# Mutational analysis of a minibinder against ribosomal RNA large subunit methyltransferase H

Target sequence (methyltransferase H): MMKITILTVGKLGRMVEAQLALDYASRATASGRALALGPVDILEVEARKPGKAAEAEVLRPHLEGAYVVACDEHGKAWKSRAFADHLARLRDDGNRRVVFLIGGADGLDPSILAAANETMAFGVQTWPHALARAMLAEQIYRAATILSGSPYHRD

Starting sequence of the 89-residue binder: MKKTEKEVIAEALSKTKKLAPWEAGEEVDYSDVSVDMLLKLLKKYDKKVHESKSLASAASYLHAFAFLLYVYQKKTGKSWKEVKKLIES

The predicted pose of the binder on its target:
């Protein structure tokens, strides 16, 4: 079973995007169980001080032993079916835990990007921080539906 | 004979509702849709997302918002930071 964690800087509280992200993570956990994918959870961290370097220090302990995918606007833009196949490949490679990183408003520190196993983007555009979390959770759910043959995704 | 801007957007959303928003945004021809109409719709769906009474409605409106944001940014070259100011003005 490959655990998937969305590790994100900042607490969104009761924002609808945060509620949607949790709902998609829950649905992805349910859909992924038969696929040995999940559970899918969301972990929020906050730094005491502003800035990417302080954010990196609170992120770093959570990365140990994980396959790390950093969300970055210059990362690989996946089509949904390719992303689903990639998750399955990470599972089949024996990874026990994958962590997807979403930085704060100014993005991820270069030290975190350099340590990541790979980077990904949601197309070539920049996105609201809260929306990125919901979109990532939805993409993971969509990947589970693609791998199970559910009609949620359609090319 | 010629579809309205609203009809073009509605048709695009319907045809691509089972795609991720950025995939949907790459599949649609929106050359005839004005940036003023897109901004109007962005404001509308931003409001609808935050006023939603159910997660299903919110998900649908957020998909539309994400699609429109993608298209707007592609047509204008603006970053989210710049678009945010326009939505909030």
């Amino acid at each position: 079973m490959m655990k998937i964690t969305i590790l994100t800087v900042g607490k969104l509280g009761r924002m609808v995007e945060a509620q949607l992200a949790l709902d998609y993570a829950s649905r992805a956990t349910a859909s992924g169980r038969a696929l040995a994918l999940g559970p899918v959870d969301i972990l929020e961290v906050e730094a005491r001080k502003p800035g990417k370097a302080a954010e990196a220090e609170v992120l770093r302990p959570h990365l140990e032993g994980a396959y790390v995918v950093a969300c970055d606007e210059h990362g690989k833009a996946w089509k949904s079916r390719a992303f689903a196949d990639h998750l399955a490949r990470l599972r089949d490679d024996g990874n026990r835990r994958v962590v997807f990183l979403i930085g704060g408003a100014d993005g991820l520190d270069p030290s975190i990007l350099a340590a990541a196993n790979e980077t990904m983007a949601f197309g070539v555009q920049t996105w609201p921080h809260a929306l990125a979390r919901a979109m990532l959770a939805e993409q993971i759910y969509r990947a589970a539906t693609i791998l199970s043959g559910s009609p949620y995704h359609r090319d | 004979m010629k579809k309205t801007e609203k009809e073009v957007i509605a048709e695009a959303l319907s045809k691509t509702k089972k795609l991720a928003p950025w995939e949907a945004g790459e599949e649609v021809d929106y050359s005839d849709v004005s940036v003023d109409m897109l901004l109007k719709l962005l404001k509308k769906y931003d409001k609808k997302v935050h006023e939603s009474k159910s997660l299903a409605s919110a998900a649908s409106y957020l998909h539309a918002f994400a699609f429109l944001l993608y298209v707007y940014q592609k047509k204008t070259g603006k970053s989210w930071k710049e678009v945010k100011k326009l939505i909030e003005s």

The site on the target combined a helical surface, including V16, L20, L131 and M135, with loops around W78–S80, F122–P128 and Y152–D155. Polar side chains such as E17, E138, Q139 and R142 also lined it. Structures and binding effects alike were computational predictions, obtained by evaluating modelled interfaces rather than by experiment. Each step mutated the current lead, initially the starting design, and was judged against it.

## 1. E23W and H50F

Binder E23, in helix 2, lay against target K79 and S80, hydrogen bonding to the backbone and side chain of S80. Binder H50, in helix 3, hydrogen bonded to target E17. Replacing both with aromatic residues was predicted to be strongly deleterious, and no reliable binding mode emerged. Lost polar pairing was a plausible cause, although the mutations could not be separated.

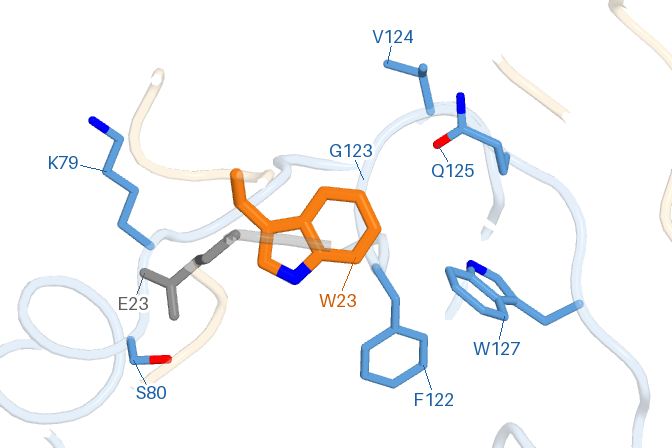
E23W overlaid on the earlier pose near target K79 and S80, with the old side chain gray, the new one orange and target residues blue. Here and below, any dashes link polar atoms that lie close in one sampled model; the discussion ignores those that don't recur across predictions.

## 2. W22V

Binder W22, in helix 2, rested against target F122, W127, M135 and Q139. Valine here was predicted to be highly deleterious. The variant could not be placed with confidence, presumably because a small branched side chain cannot cover the broad, largely hydrophobic surface spanned by an indole ring.

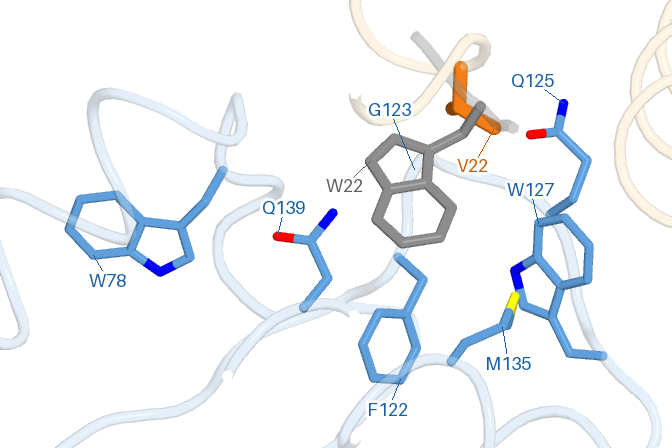
W22V overlaid on the earlier pose, with target F122, W127, M135 and Q139.

## 3. A58L

In binder helix 4, A58 only grazed target V16 and L20. The prediction for leucine was strongly deleterious. It packed against both, but binder L55 lost target L20, and binder K18 lost its hydrogen bonds to the target backbone at P151 and R154. The extra bulk probably shifted the binder out of position.

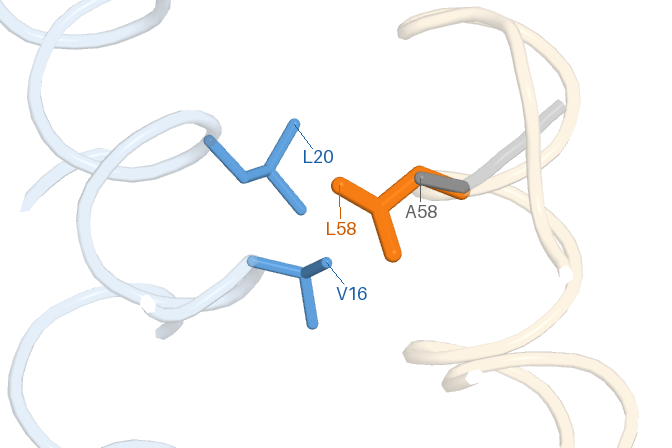
A58L beside target V16 and L20.

## 4. L69Q

Binder L69, further along helix 4, contacted target W127 and P128. Mutation to glutamine was predicted to be severely deleterious and left the binding mode uncertain. A polar amide was probably a poor partner for these two rings, which offer mainly nonpolar surface.

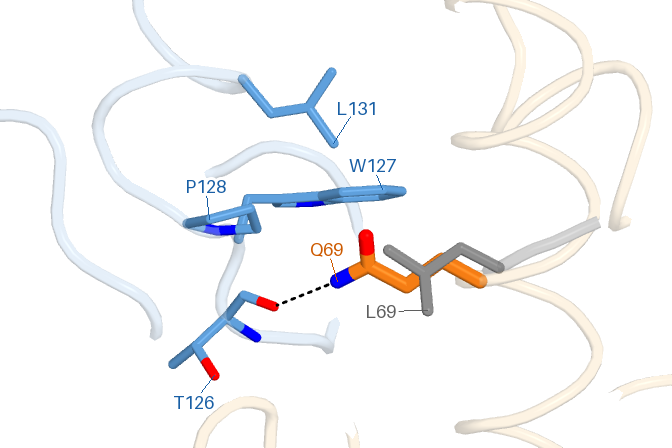
L69Q with target W127 and P128.

## 5. Q73D

Binder Q73, in helix 4, touched target Q125 and hydrogen bonded to both the backbone and side chain of T126. Aspartate was predicted to be deleterious. It kept the Q125 contact but neither bond, consistent with its shorter reach and lack of a side-chain donor.

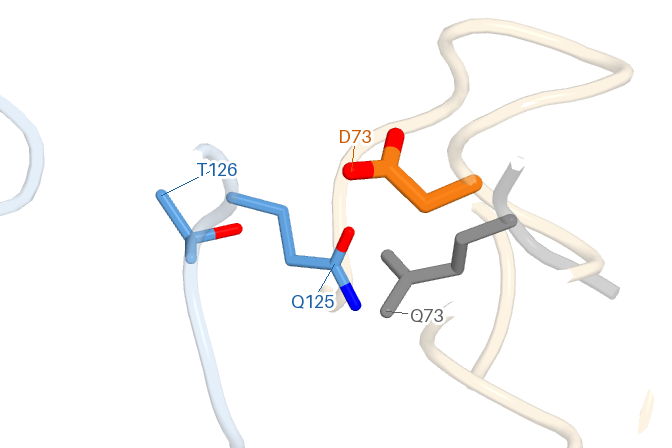
Q73D beside target Q125 and T126.

## 6. L19G

Binder L19, in the loop after helix 1, contacted target D155 and bonded to R142 through its backbone. Glycine was predicted to be beneficial, and this variant became the current lead. G19 itself made only glancing contacts, but the neighbouring backbone changed partners. Binder K18 gave up its hydrogen bonds, while binder T16 and K17 bonded to target R142, and K17 also to the R154 backbone. Glycine's flexibility may have permitted this rearrangement.

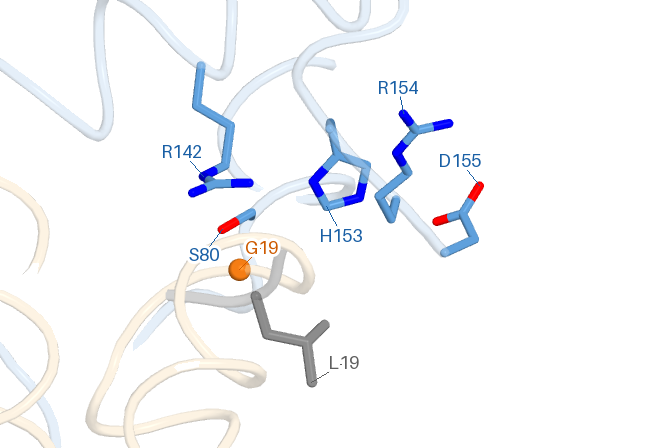
L19G near target R142, R154 and D155.

## 7. V49Y

Binder V49, in helix 3, scarcely reached target V16. Tyrosine proved beneficial in the prediction and was carried forward. It packed against target V16 and E17 and hydrogen bonded to E17. A longer side chain with a hydroxyl apparently suited this mixed surface, despite some lost packing at binder L62 and A66.

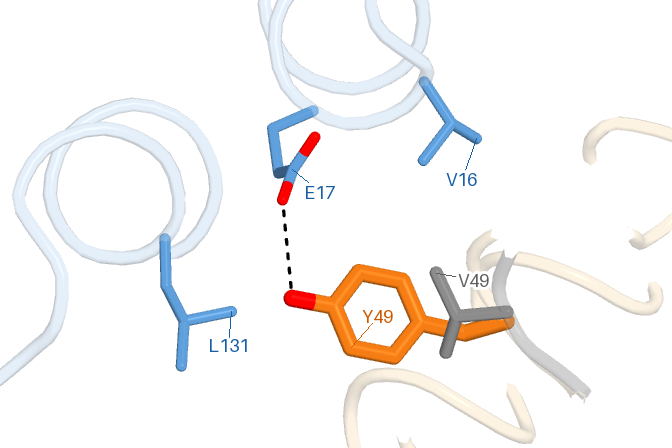
Target V16, E17 and L131 around V49Y.

## 8. A20R

The backbone of binder loop residue A20 hydrogen bonded to target S80. Introducing arginine was predicted to be deleterious. The S80 bond disappeared, and the side chain contacted target E138 and Q139, forming a salt bridge with E138 but approaching the positively charged R142. Repulsion and the lost contacts may have outweighed the new ion pair.

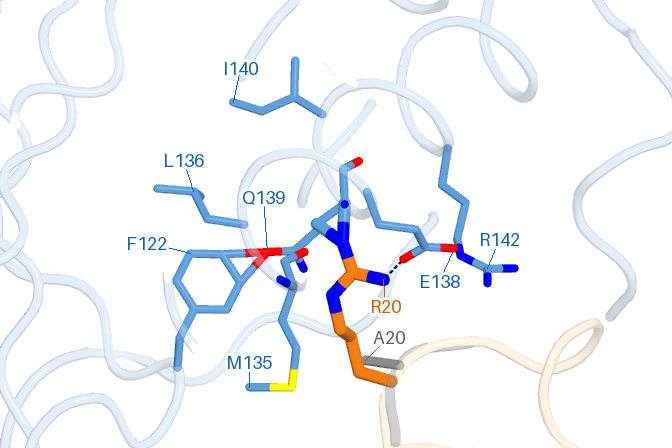
A20R among target E138, Q139 and R142.

## 9. A58M

In the current lead, binder A58 packed against target L20. Methionine was predicted to have a deleterious effect. It also reached target V16, but binder H50 lost V16 and binder L55 lost target Q19 and L20. As with leucine, enlarging this residue seemed to displace its neighbours.

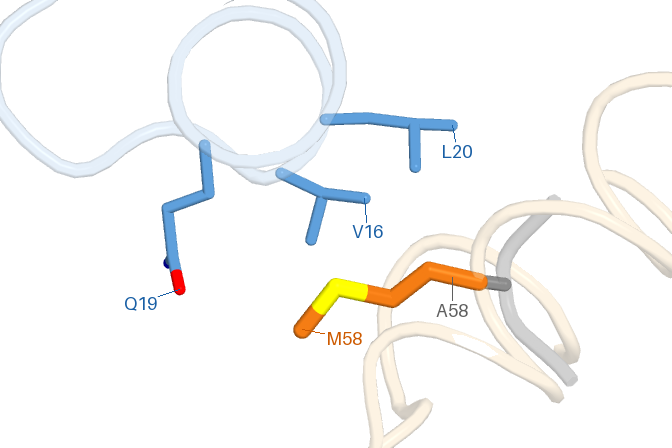
A58M with target V16, Q19 and L20.

## 10. W22K and L55K

Binder W22 now also touched target G123 and bonded to the W78 backbone, while binder L55, in helix 4, lay against target Q19, L20 and D23. The double lysine mutation was predicted to be strongly deleterious, with no dependable pose. Given step 2, losing the tryptophan might have sufficed, so the effect of L55K remained unknown.

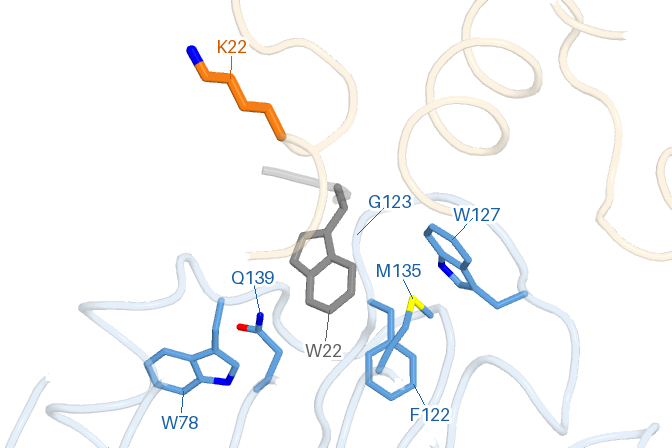
W22K overlaid on the earlier pose, with target W78, F122, W127 and M135.

## 11. L62P

Binder L62, midway along helix 4, contacted target L20 and L131. A strongly deleterious effect was predicted for proline. It retained only L20, and contacts changed elsewhere across the interface. Proline lacks the backbone NH needed within a helix, so distortion probably compounded the lost packing.

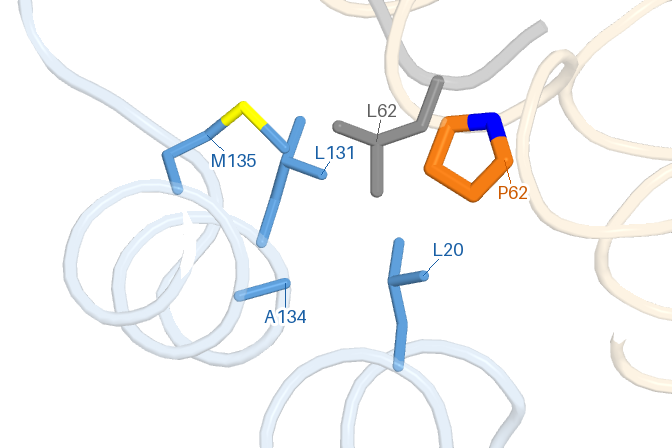
L62P near target L20 and L131.

## 12. E23M and L69I

Binder E23 touched target K79 and bonded to the S80 backbone; binder L69 covered target W127 and P128. Together, the mutations were predicted to be highly deleterious. I69 kept both partners, whereas M23 moved onto target W78, F83, F122 and Q139, and binder W22 lost its bond to W78. This suggested that methionine had drawn helix 2 into a poorer arrangement, although neither mutation was tested alone.

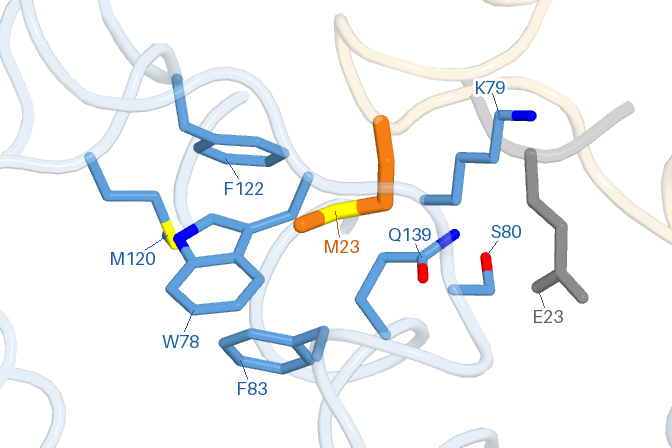
E23M with target W78, S80, F83 and F122, the old binder overlaid on the new pose.

## 13. L62F

Binder L62, still against target L20 and L131, was changed to phenylalanine. This was predicted to be neutral and was not adopted. The ring additionally reached target A134 and M135, but binder A58 and A66 lost packing and binder A20 lost its hydrogen bond. Gains and losses apparently balanced.

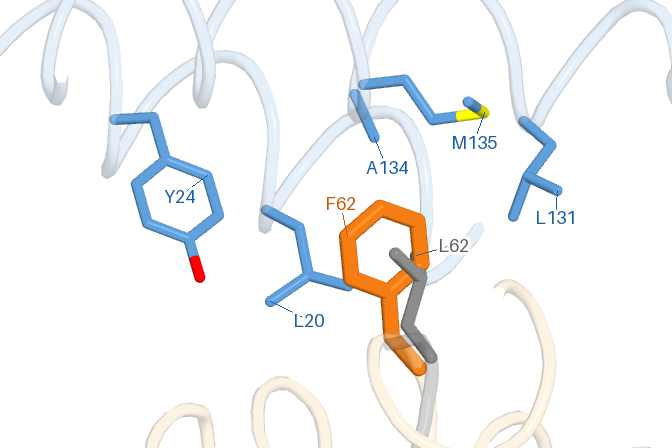
L62F among target L20, L131, A134 and M135.

## 14. L62M and Y70A

Both mutations lay in binder helix 4, where L62 contacted target L20 and L131, and Y70 contacted target Q125 and W127. The pair was predicted to be beneficial and entered the current lead. Both new residues kept those partners, the A70 backbone bonded to Q125, and binder E23 regained its bond to the target S80 side chain. A flexible methionine or a smaller residue at 70 may have improved the fit, but neither could be credited individually.

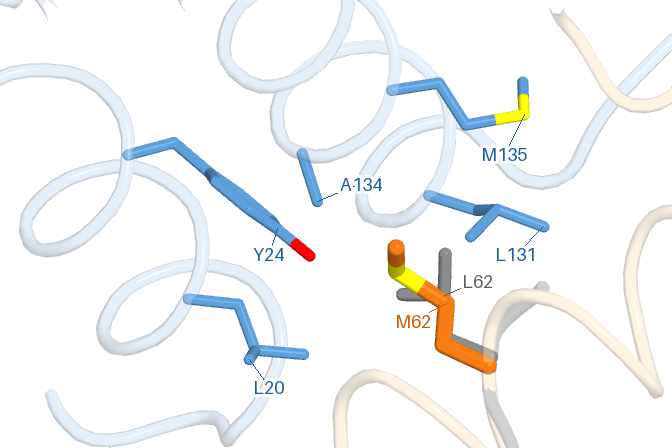
L62M with target L20, L131, A134 and M135.

## 15. H63L

Binder H63, in helix 4, packed against target E138. Leucine was neutral in the prediction, leaving the current lead unchanged. It preserved that contact, suggesting that the imidazole was dispensable. Binder M62 gained target A134 and binder K81 formed a salt bridge with target D106, without evident net benefit.

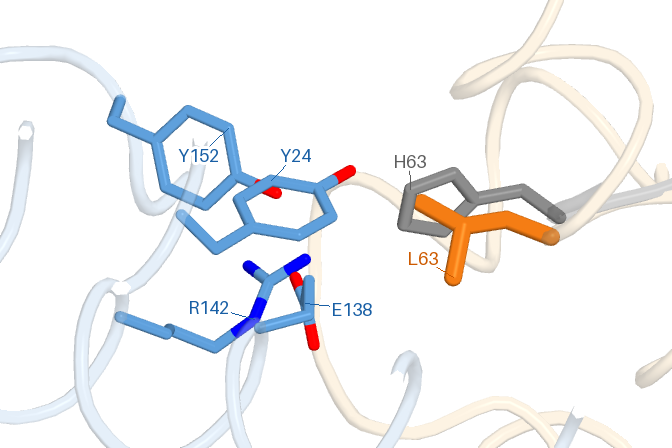
H63L near target Y24, E138 and R142.

## 16. K18E

Binder K18, in helix 1, lay against target R154 and D155. Reversing its charge was predicted to be neutral, and lysine was retained. E18 contacted only R154, and binder K17 came close to that like-charged arginine. With oppositely charged target residues side by side, neither charge at 18 may have held an advantage.

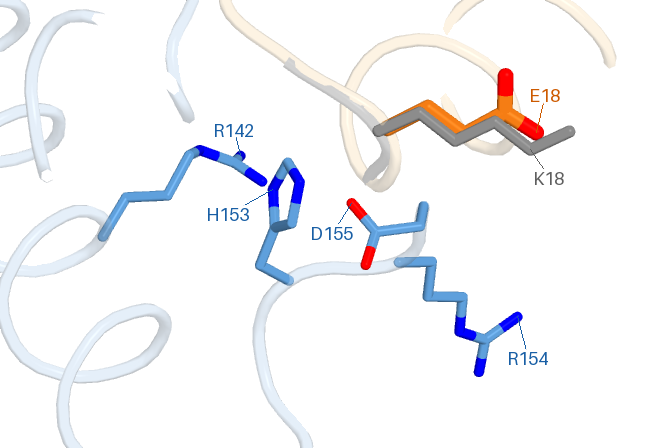
K18E beside target R154 and D155.

## 17. E23D and Q73W

Binder E23 touched target K79 and bonded to S80, while binder Q73 touched target Q125 and bonded to T126. The combination was predicted to be deleterious. Binder D23 kept only K79, and binder W73 packed against target V124 and Q125. Both sets of hydrogen bonds were lost, probably because aspartate was too short and tryptophan differently shaped, though their separate costs were unresolved.

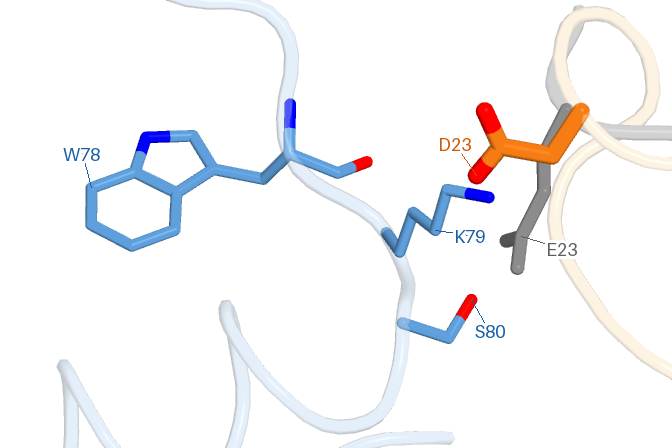
E23D with target W78, K79 and S80.

## 18. K18E and S60T

The mutation of binder K18, next to target R154 and D155, was repeated alongside S60T, at a helix 4 position with no persistent target contact. The predicted effect was neutral, and the current lead stood. E18 behaved as before and T60 made no lasting contact, so the added methyl group appeared inconsequential.

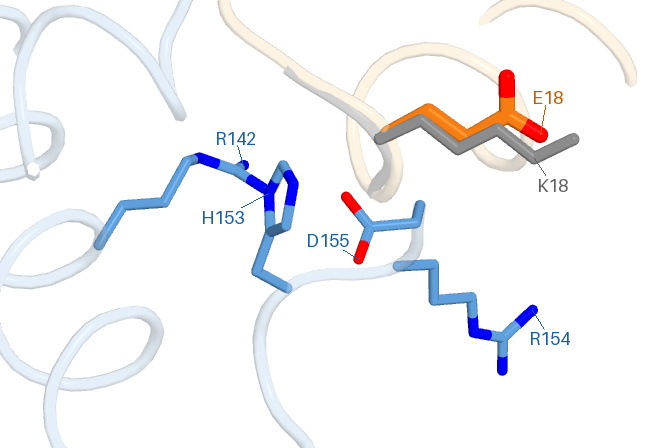
K18E in the double mutant, near target R154 and D155.

## The final design and the requirements of the site

The best design came from step 14 and carried L19G, V49Y, L62M and Y70A. Its modelled interface was confident, and it was predicted to bind far better than the starting design.

Final sequence: MKKTEKEVIAEALSKTKKGAPWEAGEEVDYSDVSVDMLLKLLKKYDKKYHESKSLASAASYMHAFAFLLAVYQKKTGKSWKEVKKLIES

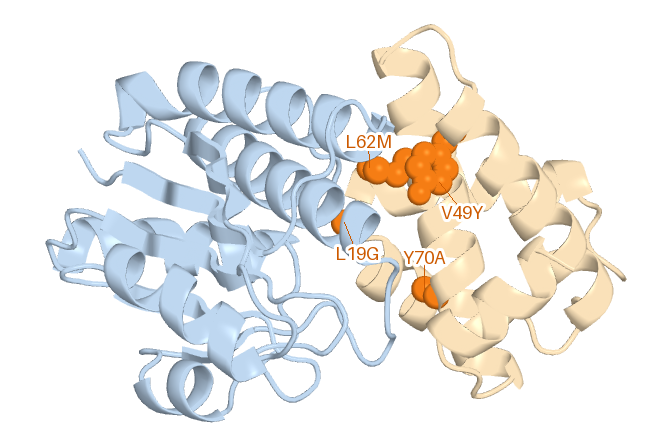
The final complex, with the target pale blue, the binder pale orange and side chains differing from the start as orange spheres.

The predictions favored a hydrophobic core on the binder: tryptophan at 22 against target F122, W127 and M135, leucine at 69 against W127 and P128, and methionine, leucine or phenylalanine at 62 against L20 and L131. Binder L55, F65 and W80 added packing but were never varied alone.

Around this core, they favored hydrogen-bonding side chains of sufficient reach: binder Q73 for target T126, Y49 for target E17 and, on evidence from paired mutations only, E23 for target S80 and H50 for E17. Small residues suited binder positions 19, 20 and 58, with glycine at 19 accompanying backbone bonds to target R142 and R154. Alanine was accommodated at 70, and positions 18, 60 and 63 tolerated the mutations tried.

The predictions argued against shrinking binder W22, making 69 polar, shortening Q73, enlarging A58, placing proline at 62 or bringing arginine at 20 close to target R142. Extra contacts at one residue were no advantage when they cost its neighbours theirs.